Edits to a minibinder against cytidine deaminase

This site on a Bacteroidota cytidine deaminase posed a problem of mixed chemistry. Nonpolar side chains lay among glutamates along a helical stretch, while the neighboring loops and strands presented acidic, basic and amide groups. A binder had to cover the nonpolar surface without stranding the polar groups around it. All structures and outcomes here were predicted by a structural model and, though plausible, were not verified by experiment.

Target sequence: MITKDFHIQYVEYSWEEFAMLPEHQLYEVAHQAAVQAYAPYSGFHVGAAIQLDDGRVFWASNQENKAYPSGICAERAVIYYVQANYPGQTIQKLLLVANHESLQTDEPVYPCGACRQVLVEAEERQKSPIEIWMTGKNRVHQVQSCSDLLPLKFIL

Starting binder, 79 residues: GKRKTVLFLQDYHLKDYRKARKRADAKGDADPESVARISKYVSLLENAENGSVEEKEKALREIYKENGFSDGFNRMLNQ

This is the structural model for those sequences.
């Protein structure tokens, strides 16, 4: 019997540190996208912004549906849009913002499990890492590759 | 200040776009428009690397403008 470990590293920025980074511009885009979310069922207004390796930026927001399988999360919406309309482009960064009318979003928001699989496959398709920036009102967490959010990933 | 911000952004973006160039070269089938944009930005930043703060600011401003972030750039410089 052999016990094995995984070590996953993430960066934590204070809001003051993050405000001085170029990625704060992606936050502004994702924050505005979140305002346009349709979230009558959960109340979570999520915005996602992606930046390509060449600097171009795209965004989307979650669009809920009373038939939940017909809804779409922000990260999936923006990734599928870019993959469908700009094939052959390389996604460098994805940044998430979540706001809720009554619940506090002080801690960073992380992708759900289904969206982590979408991100990992997008990374595999393009054969380069996607940085994931997960924002909260107090701090920001960042990983260098979305594979770090899904250890022991499905590889078949 | 403005000077510190320009120096930081020059270094930050040059590192990023050099990584992007390396990935595009390794990919072999990267989109030609994307390759051209990355190459342009690396050249702008490399040409300004040993230049004045004003030369660096000029290179950065062109990149930010082309990507629709001129207002954000101005806010960063006016801190």
């Amino acid at each position: 019997m052999i016990t094995k470990d995984f070590h996953i590293q993430y960066v934590e920025y204070s809001w003051e540190e993050f405000a001085m980074l170029p990625e704060h511009q992606l936050y502004e885009v994702a924050h505005q996208a979140a305002v346009q979310a349709y979230a009558p069922y959960s109340g979570f207004h999520v915005g996602a912004a992606i930046q390509l390796d060449d600097g171009r930026v795209f965004w989307a927001s979650n669009q809920e549906n009373k038939a939940y399988p017909s809804g779409i999360c922000a990260e999936r919406a923006v990734i599928y849009y870019v993959q469908a309309n700009y094939p052959g482009q390389t996604i460098q960064k994805l940044l998430l913002v979540a706001n809720h009318e009554s619940l506090q979003t002080d801690e960073p928001v992380y992708p759900c499990g289904a969206c982590r699989q979408v991100l990992v496959e997008a990374e595999e398709r393009q054969k380069s890492p996607i940085e994931i920036w997960m924002t909260g009102k107090n701090r920001v967490h960042q990983v260098q590759s979305c594979s770090d959010l899904l250890p022991l990933k499905f590889i078949l | 200040g403005k000077r510190k911000t320009v120096l930081f952004l020059q270094d930050y973006h040059l590192k990023d776009y050099r990584k992007a160039r390396k990935r595009a070269d390794a990919k072999g089938d990267a989109d030609p428009e994307s390759v051209a944009r990355i190459s342009k930005y690396v050249s702008l930043l490399e040409n300004a690397e040993n230049g004045s703060v004003e030369e660096k600011e000029k290179a950065l401003r062109e990149i930010y403008k082309e990507n629709g972030f001129s207002d954000g750039f101005n806010r960063m410089l006016n801190q």

At the start, binder helix 1 ran from target L21 and P22 across to target D53 and D54. Helix 2 met target D53, D54, R56 and Q89, helix 3 touched target G55, and helix 4 lay against target L21, Q25, E28, V29 and V57. Each candidate was made from, and compared with, the best design so far, called the parent.

1. A20V, in binder helix 1, ranked far lower than the starting design. Alanine had rested against target D53, and with valine the binder could not be placed reliably. The branched side chain may have been too bulky there, or less suited to a helix.

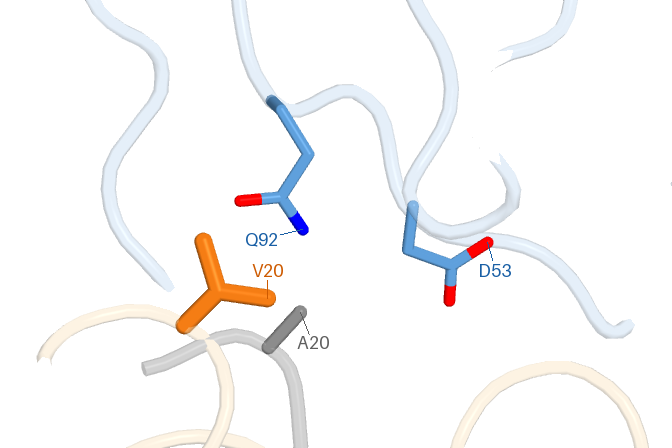
A20V near target D53 and Q92, with the old side chain in gray, the new one in orange and target residues in blue. These views use one predicted model apiece and draw its polar contacts as dashes; only those that persist from model to model count as bonds in the text.

2. With F73V, in helix 4, predicted affinity fell steeply. The phenylalanine had only grazed target Q25, yet the candidate had no dependable pose. So light a contact did not explain the loss; the ring may have supported the binder's own fold.

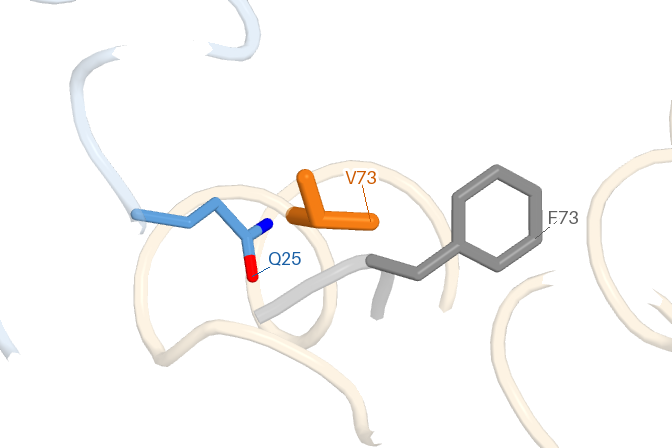
F73V overlaid on the parent's pose, beside target Q25.

3. D16V, in helix 1, ranked much worse. The aspartate had formed a salt bridge with target K93 while lying near the like-charged target E23. Valine left the binding arrangement uncertain, suggesting that any relief from repulsion was outweighed by losing the bridge or adding a branched side chain.

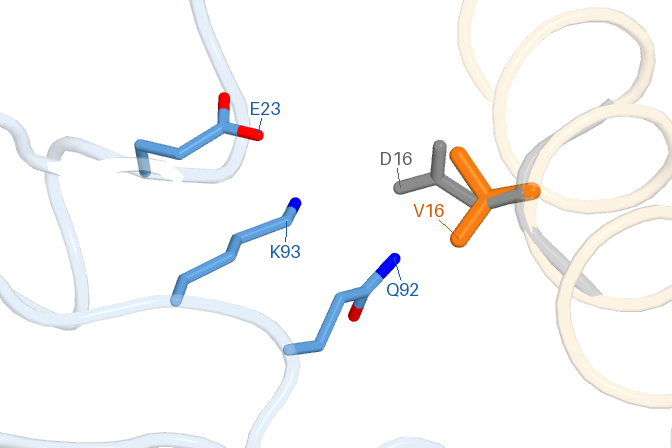
D16V overlaid on the parent's pose, with target E23, Q92 and K93.

4. The helix 1 edit K19R ranked far below the parent. Lysine had made no steady target contact and arginine preserved its charge, but no trustworthy complex emerged. The contacts offered no explanation.

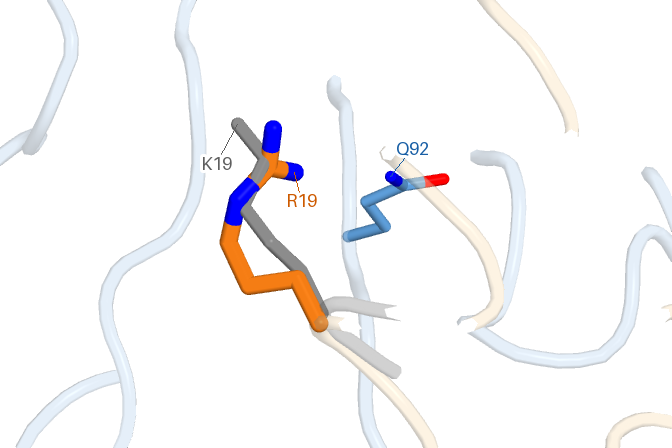
K19R overlaid on the parent's pose, near target Q92.

5. S34T, in helix 2, sharply lowered predicted affinity. Serine had hydrogen-bonded to target D54 and Q89. Threonine touched both but kept only the bond to Q89. Binder D31 also lost its hydrogen bond to target Q89, and binder E33 its salt bridge to target R56. The added methyl group probably disturbed a closely fitted polar network.

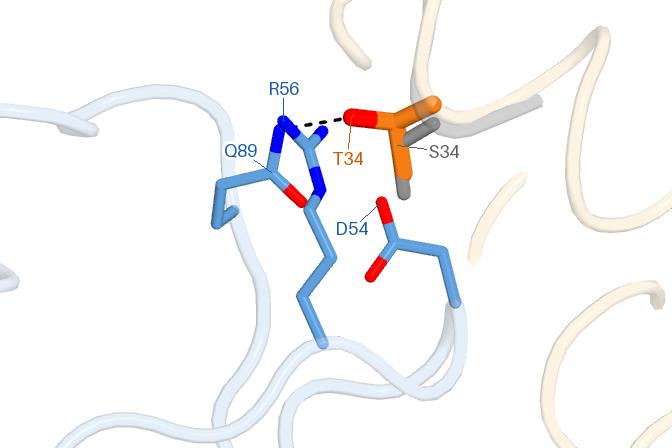
S34T with target D54, R56 and Q89.

6. D11A, in helix 1, ranked higher and became the parent. Neither side chain had a steady contact with the target, so the interface did not account for the gain. Alanine favors helices more than aspartate does, and may have steadied the segment carrying binder Y12 and H13 against target P22.

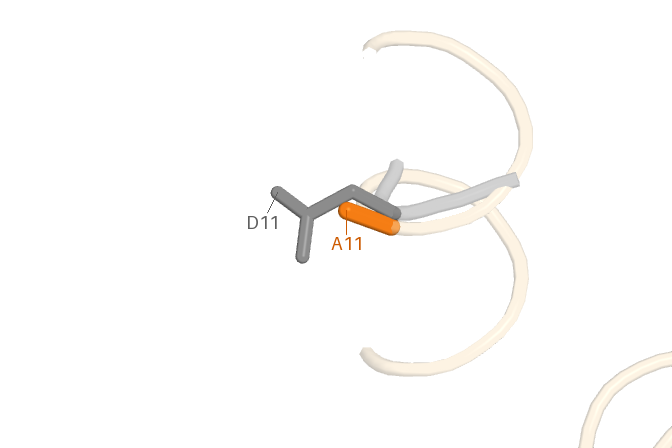
D11A, with no target residue close enough to draw.

7. Y17E, in helix 1, ranked far worse than the new parent. Tyrosine had lain against target D54, whereas the glutamate candidate had no reliable placement. Exchanging a broad ring for a negative charge beside an aspartate plausibly both removed packing and added repulsion.

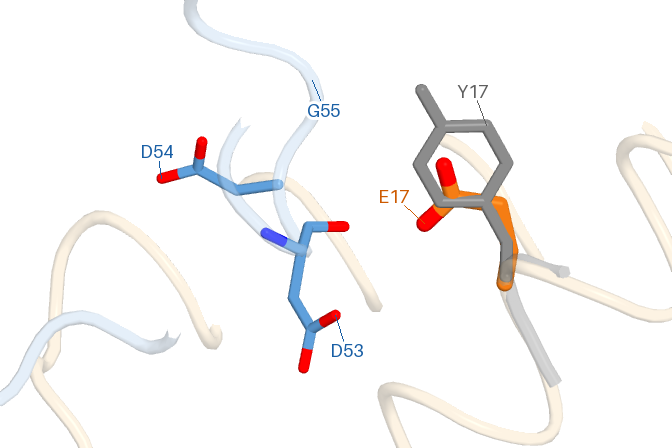
Y17E overlaid on the parent's pose, with target D53, D54 and G55.

8. With G72F, in helix 4, predicted affinity rose, and the edit was carried forward alongside D11A. Glycine had scarcely reached target Q25, but phenylalanine packed against target P22, H24, Q25 and E28. Binder F8 lost its packing with target L21, as did binder M76 with target L21 and P22. The ring apparently more than repaid those losses, since even polar residues offer carbon surfaces that an aromatic face can cover.

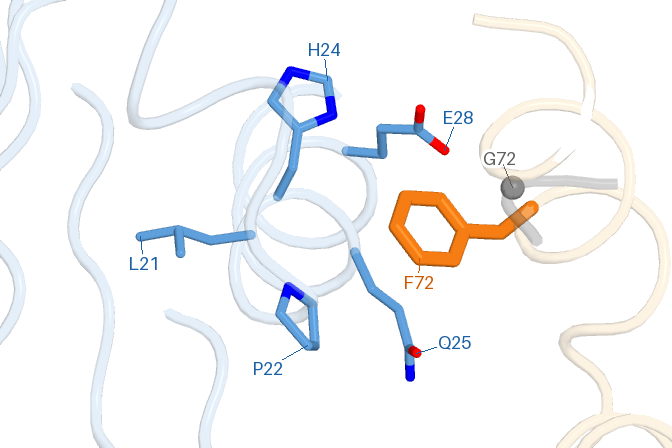
G72F among target L21, P22, H24, Q25 and E28.

9. N67L, in helix 3, ranked about level with the D11A/G72F parent and was not kept. Leucine retained asparagine's contact with target G55 and also reached target R56, while binder E33 lost its salt bridge to that arginine. The gain and loss may have cancelled.

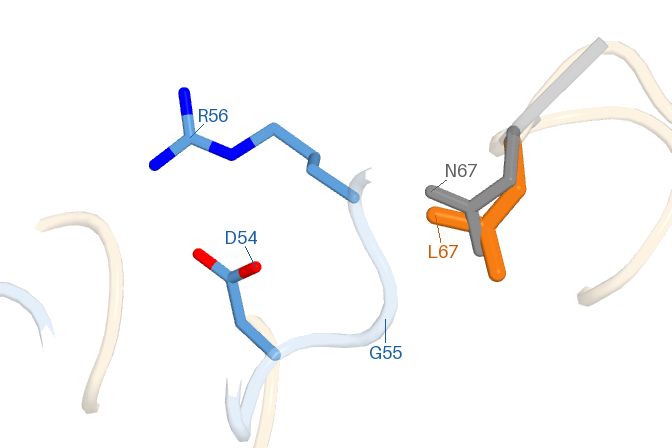
N67L with target D54, G55 and R56.

10. V6I, early in helix 1, left predicted affinity essentially unchanged, and the parent stood. Neither residue engaged the target consistently, so the extra carbon seemed to have nothing there to act on.

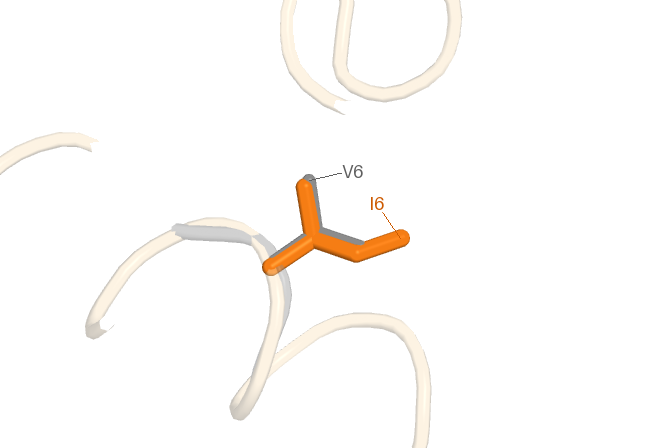
V6I, with no target residue within drawing range.

11. D31W, in the loop before helix 2, ranked lower. Aspartate had touched target Q89 and hydrogen-bonded to it. Tryptophan gave up that bond and spread over target Y86, P87, G88 and Q89, while binder K27 gained a hydrogen bond to target T90. The broader contact did not help, perhaps because such a large ring was awkward to accommodate between the loops.

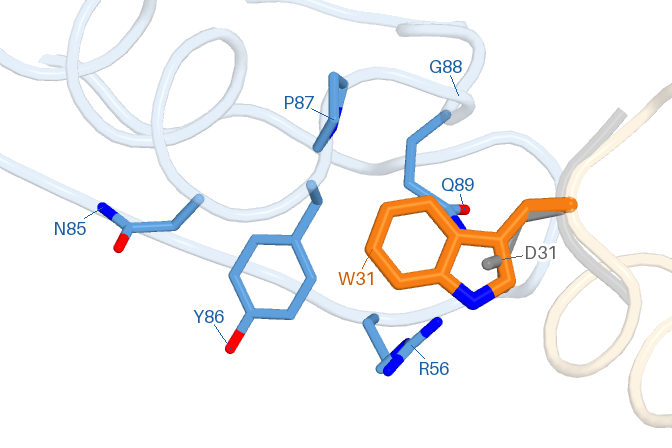
D31W with target R56 and the stretch from N85 to Q89.

12. D31A, at the same loop position, ranked about the same as the parent and was not adopted. The hydrogen bond to target Q89 was again absent, but alanine settled against target G88 and formed a backbone-to-backbone hydrogen bond with it. This may have compensated, or the original bond may have mattered little. Either reading fitted a position that tolerated a small residue better than tryptophan.

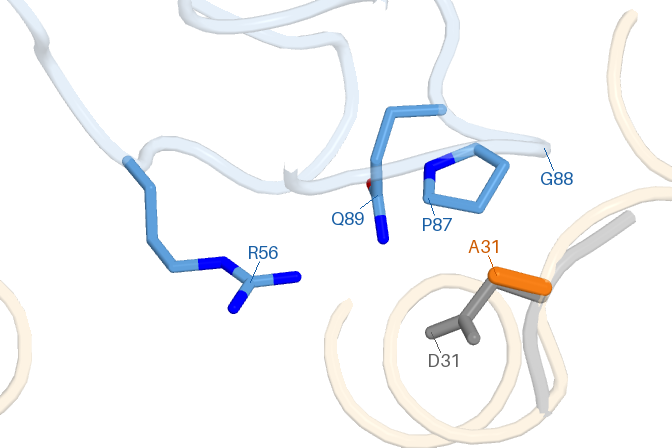
D31A with target R56, P87, G88 and Q89.

13. E66D, in helix 3, made no appreciable difference to the ranking, so glutamate stayed. The edit shortened the side chain and preserved its charge at a position where neither version held a target contact.

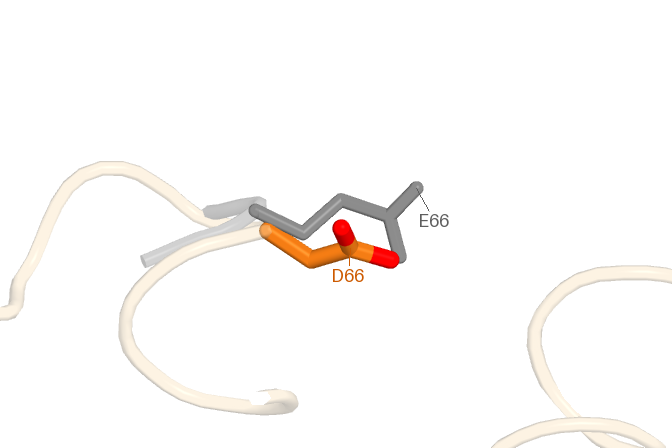
E66D, with no target residue near enough to show.

14. After K15R, in helix 1, predicted affinity held steady and the parent was retained. Neither lysine nor arginine made a lasting contact with the target. The same exchange had been very costly at binder position 19, so chemical similarity alone was a poor guide.

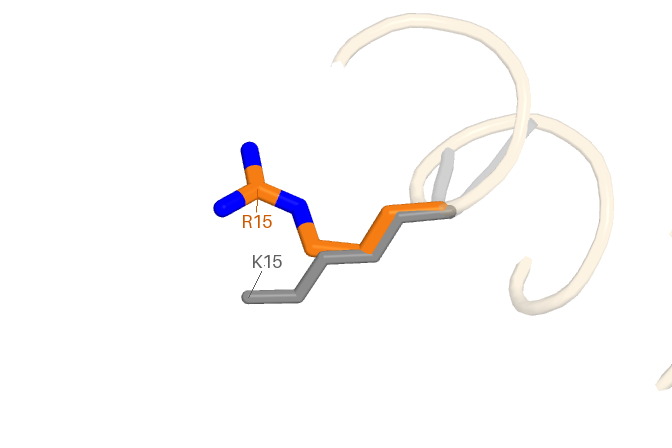
K15R, with no target residue close enough to appear.

15. Y17F, in helix 1, ranked on a par with the parent and was not carried forward. Phenylalanine lay against target D54 as tyrosine had. Taken with Y17E, this suggested that the ring did the useful work and the hydroxyl was dispensable.

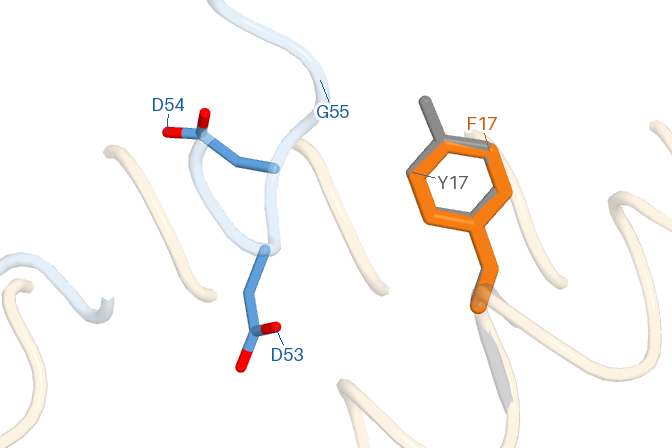
Y17F with target D53, D54 and G55.

16. R23P, late in helix 1, ranked far lower. Arginine had formed a salt bridge with target D53, and with proline no convincing pose was found. Proline removes both the charge and the backbone amide hydrogen used in a helix, so either loss could have contributed.

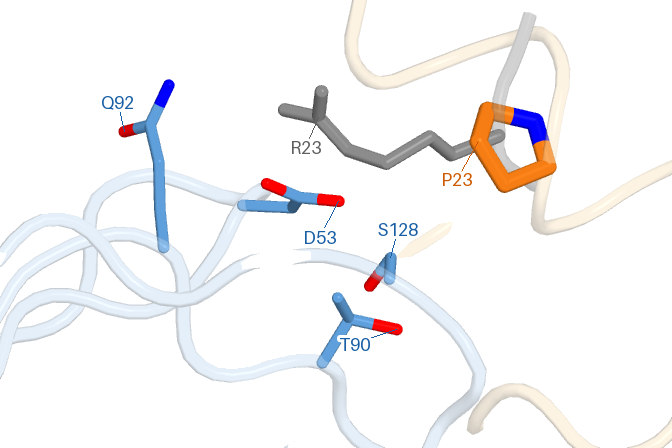
R23P overlaid on the parent's pose, with target D53, T90, Q92 and S128.

17. F72L, in helix 4, brought a large fall in predicted affinity. Where phenylalanine had spanned target P22, H24, Q25 and E28, leucine reached only Q25. With glycine also ranking below phenylalanine, the position appeared to reward the reach and flat face of a ring more than hydrophobicity alone.

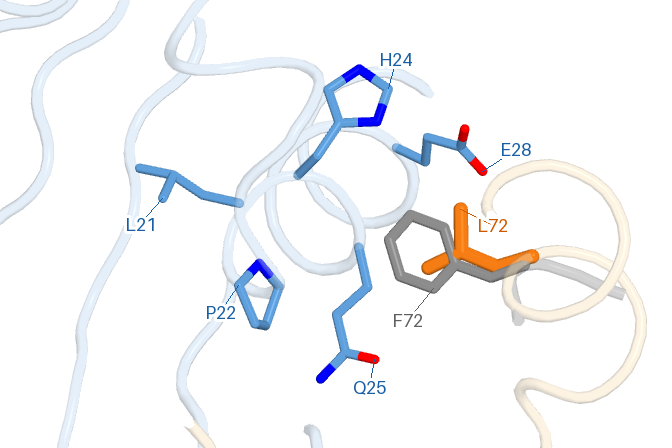
F72L among target L21, P22, H24, Q25 and E28.

18. M76E, in helix 4, ranked worse. Methionine had brushed target A19, M20, L21 and P22, while glutamate skimmed only A19 and M20. Those contacts were light, but a carboxylate was probably a poor neighbor for this largely nonpolar patch.

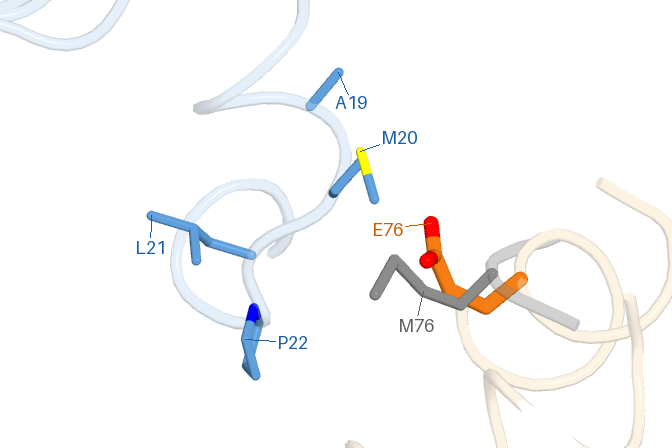
M76E with target A19, M20, L21 and P22.

19. M76P, at the same position, ranked far below the parent. Proline kept none of methionine's light contacts in any steady form. Binder F8 regained its packing against target L21, but binder F72 lost contact with target H24 and E28. Proline may have distorted helix 4 and shifted the ring one turn away, which would fit a larger penalty than glutamate incurred.

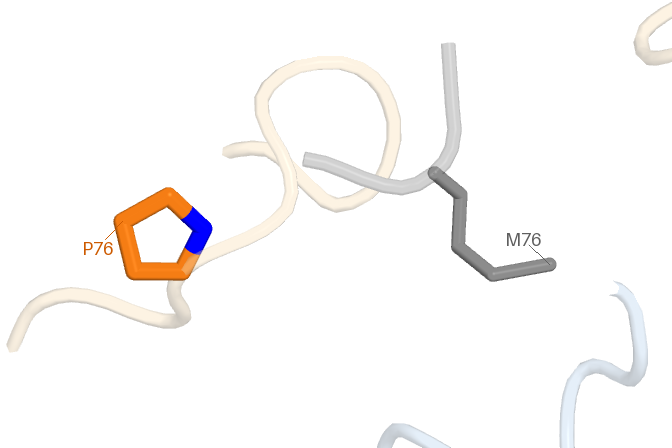
M76P, with the parent binder overlaid on the candidate's pose and no target residue close enough to draw.

The best design overall was D11A/G72F. It ranked far higher than the starting binder, and its interface was predicted with confidence.

Final binder: GKRKTVLFLQAYHLKDYRKARKRADAKGDADPESVARISKYVSLLENAENGSVEEKEKALREIYKENGFSDFFNRMLNQ

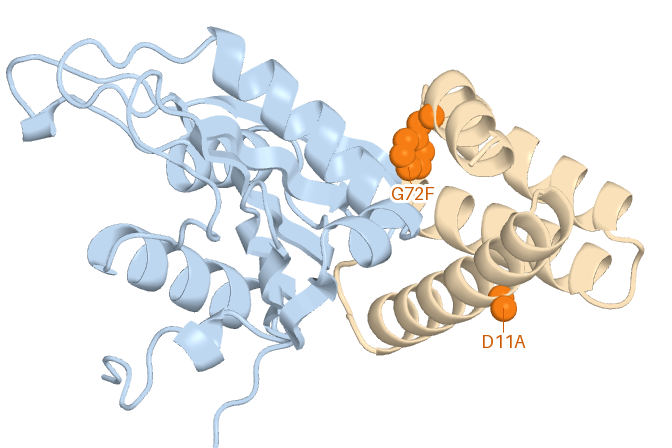
The whole final complex, with the target in pale blue, the binder in pale orange and the side chains from D11A/G72F as orange spheres.

On the target's helical stretch, the predictions favored broad aromatic packing, above all phenylalanine at binder position 72 across target P22, H24, Q25 and E28. Around it, binder F8, L9, Y12 and H13 gathered on target P22, binder F69 covered target Q25, V29 and V57, and binder R75 paired with target E28, although none of these was tested by an edit. Methionine was preferred at binder position 76, and phenylalanine at 73.

Around the target's acidic loop, the predictions favored matched charges and a close fit: binder D16 opposite target K93, binder R23 opposite target D53, and binder S34 hydrogen-bonded to target D54 and Q89. They also favored a small residue at binder position 20, an aromatic ring at 17, and aspartate or alanine at 31. Away from the interface, alanine was preferred to aspartate at binder position 11.

The binder changes to avoid, by these predictions, were beta-branched residues at 16, 20, 34 and 73, glutamate at 17 or 76, tryptophan at 31, leucine at 72, and proline at the helical positions 23 and 76. Arginine at 19 was also disfavored, for reasons the contacts did not reveal.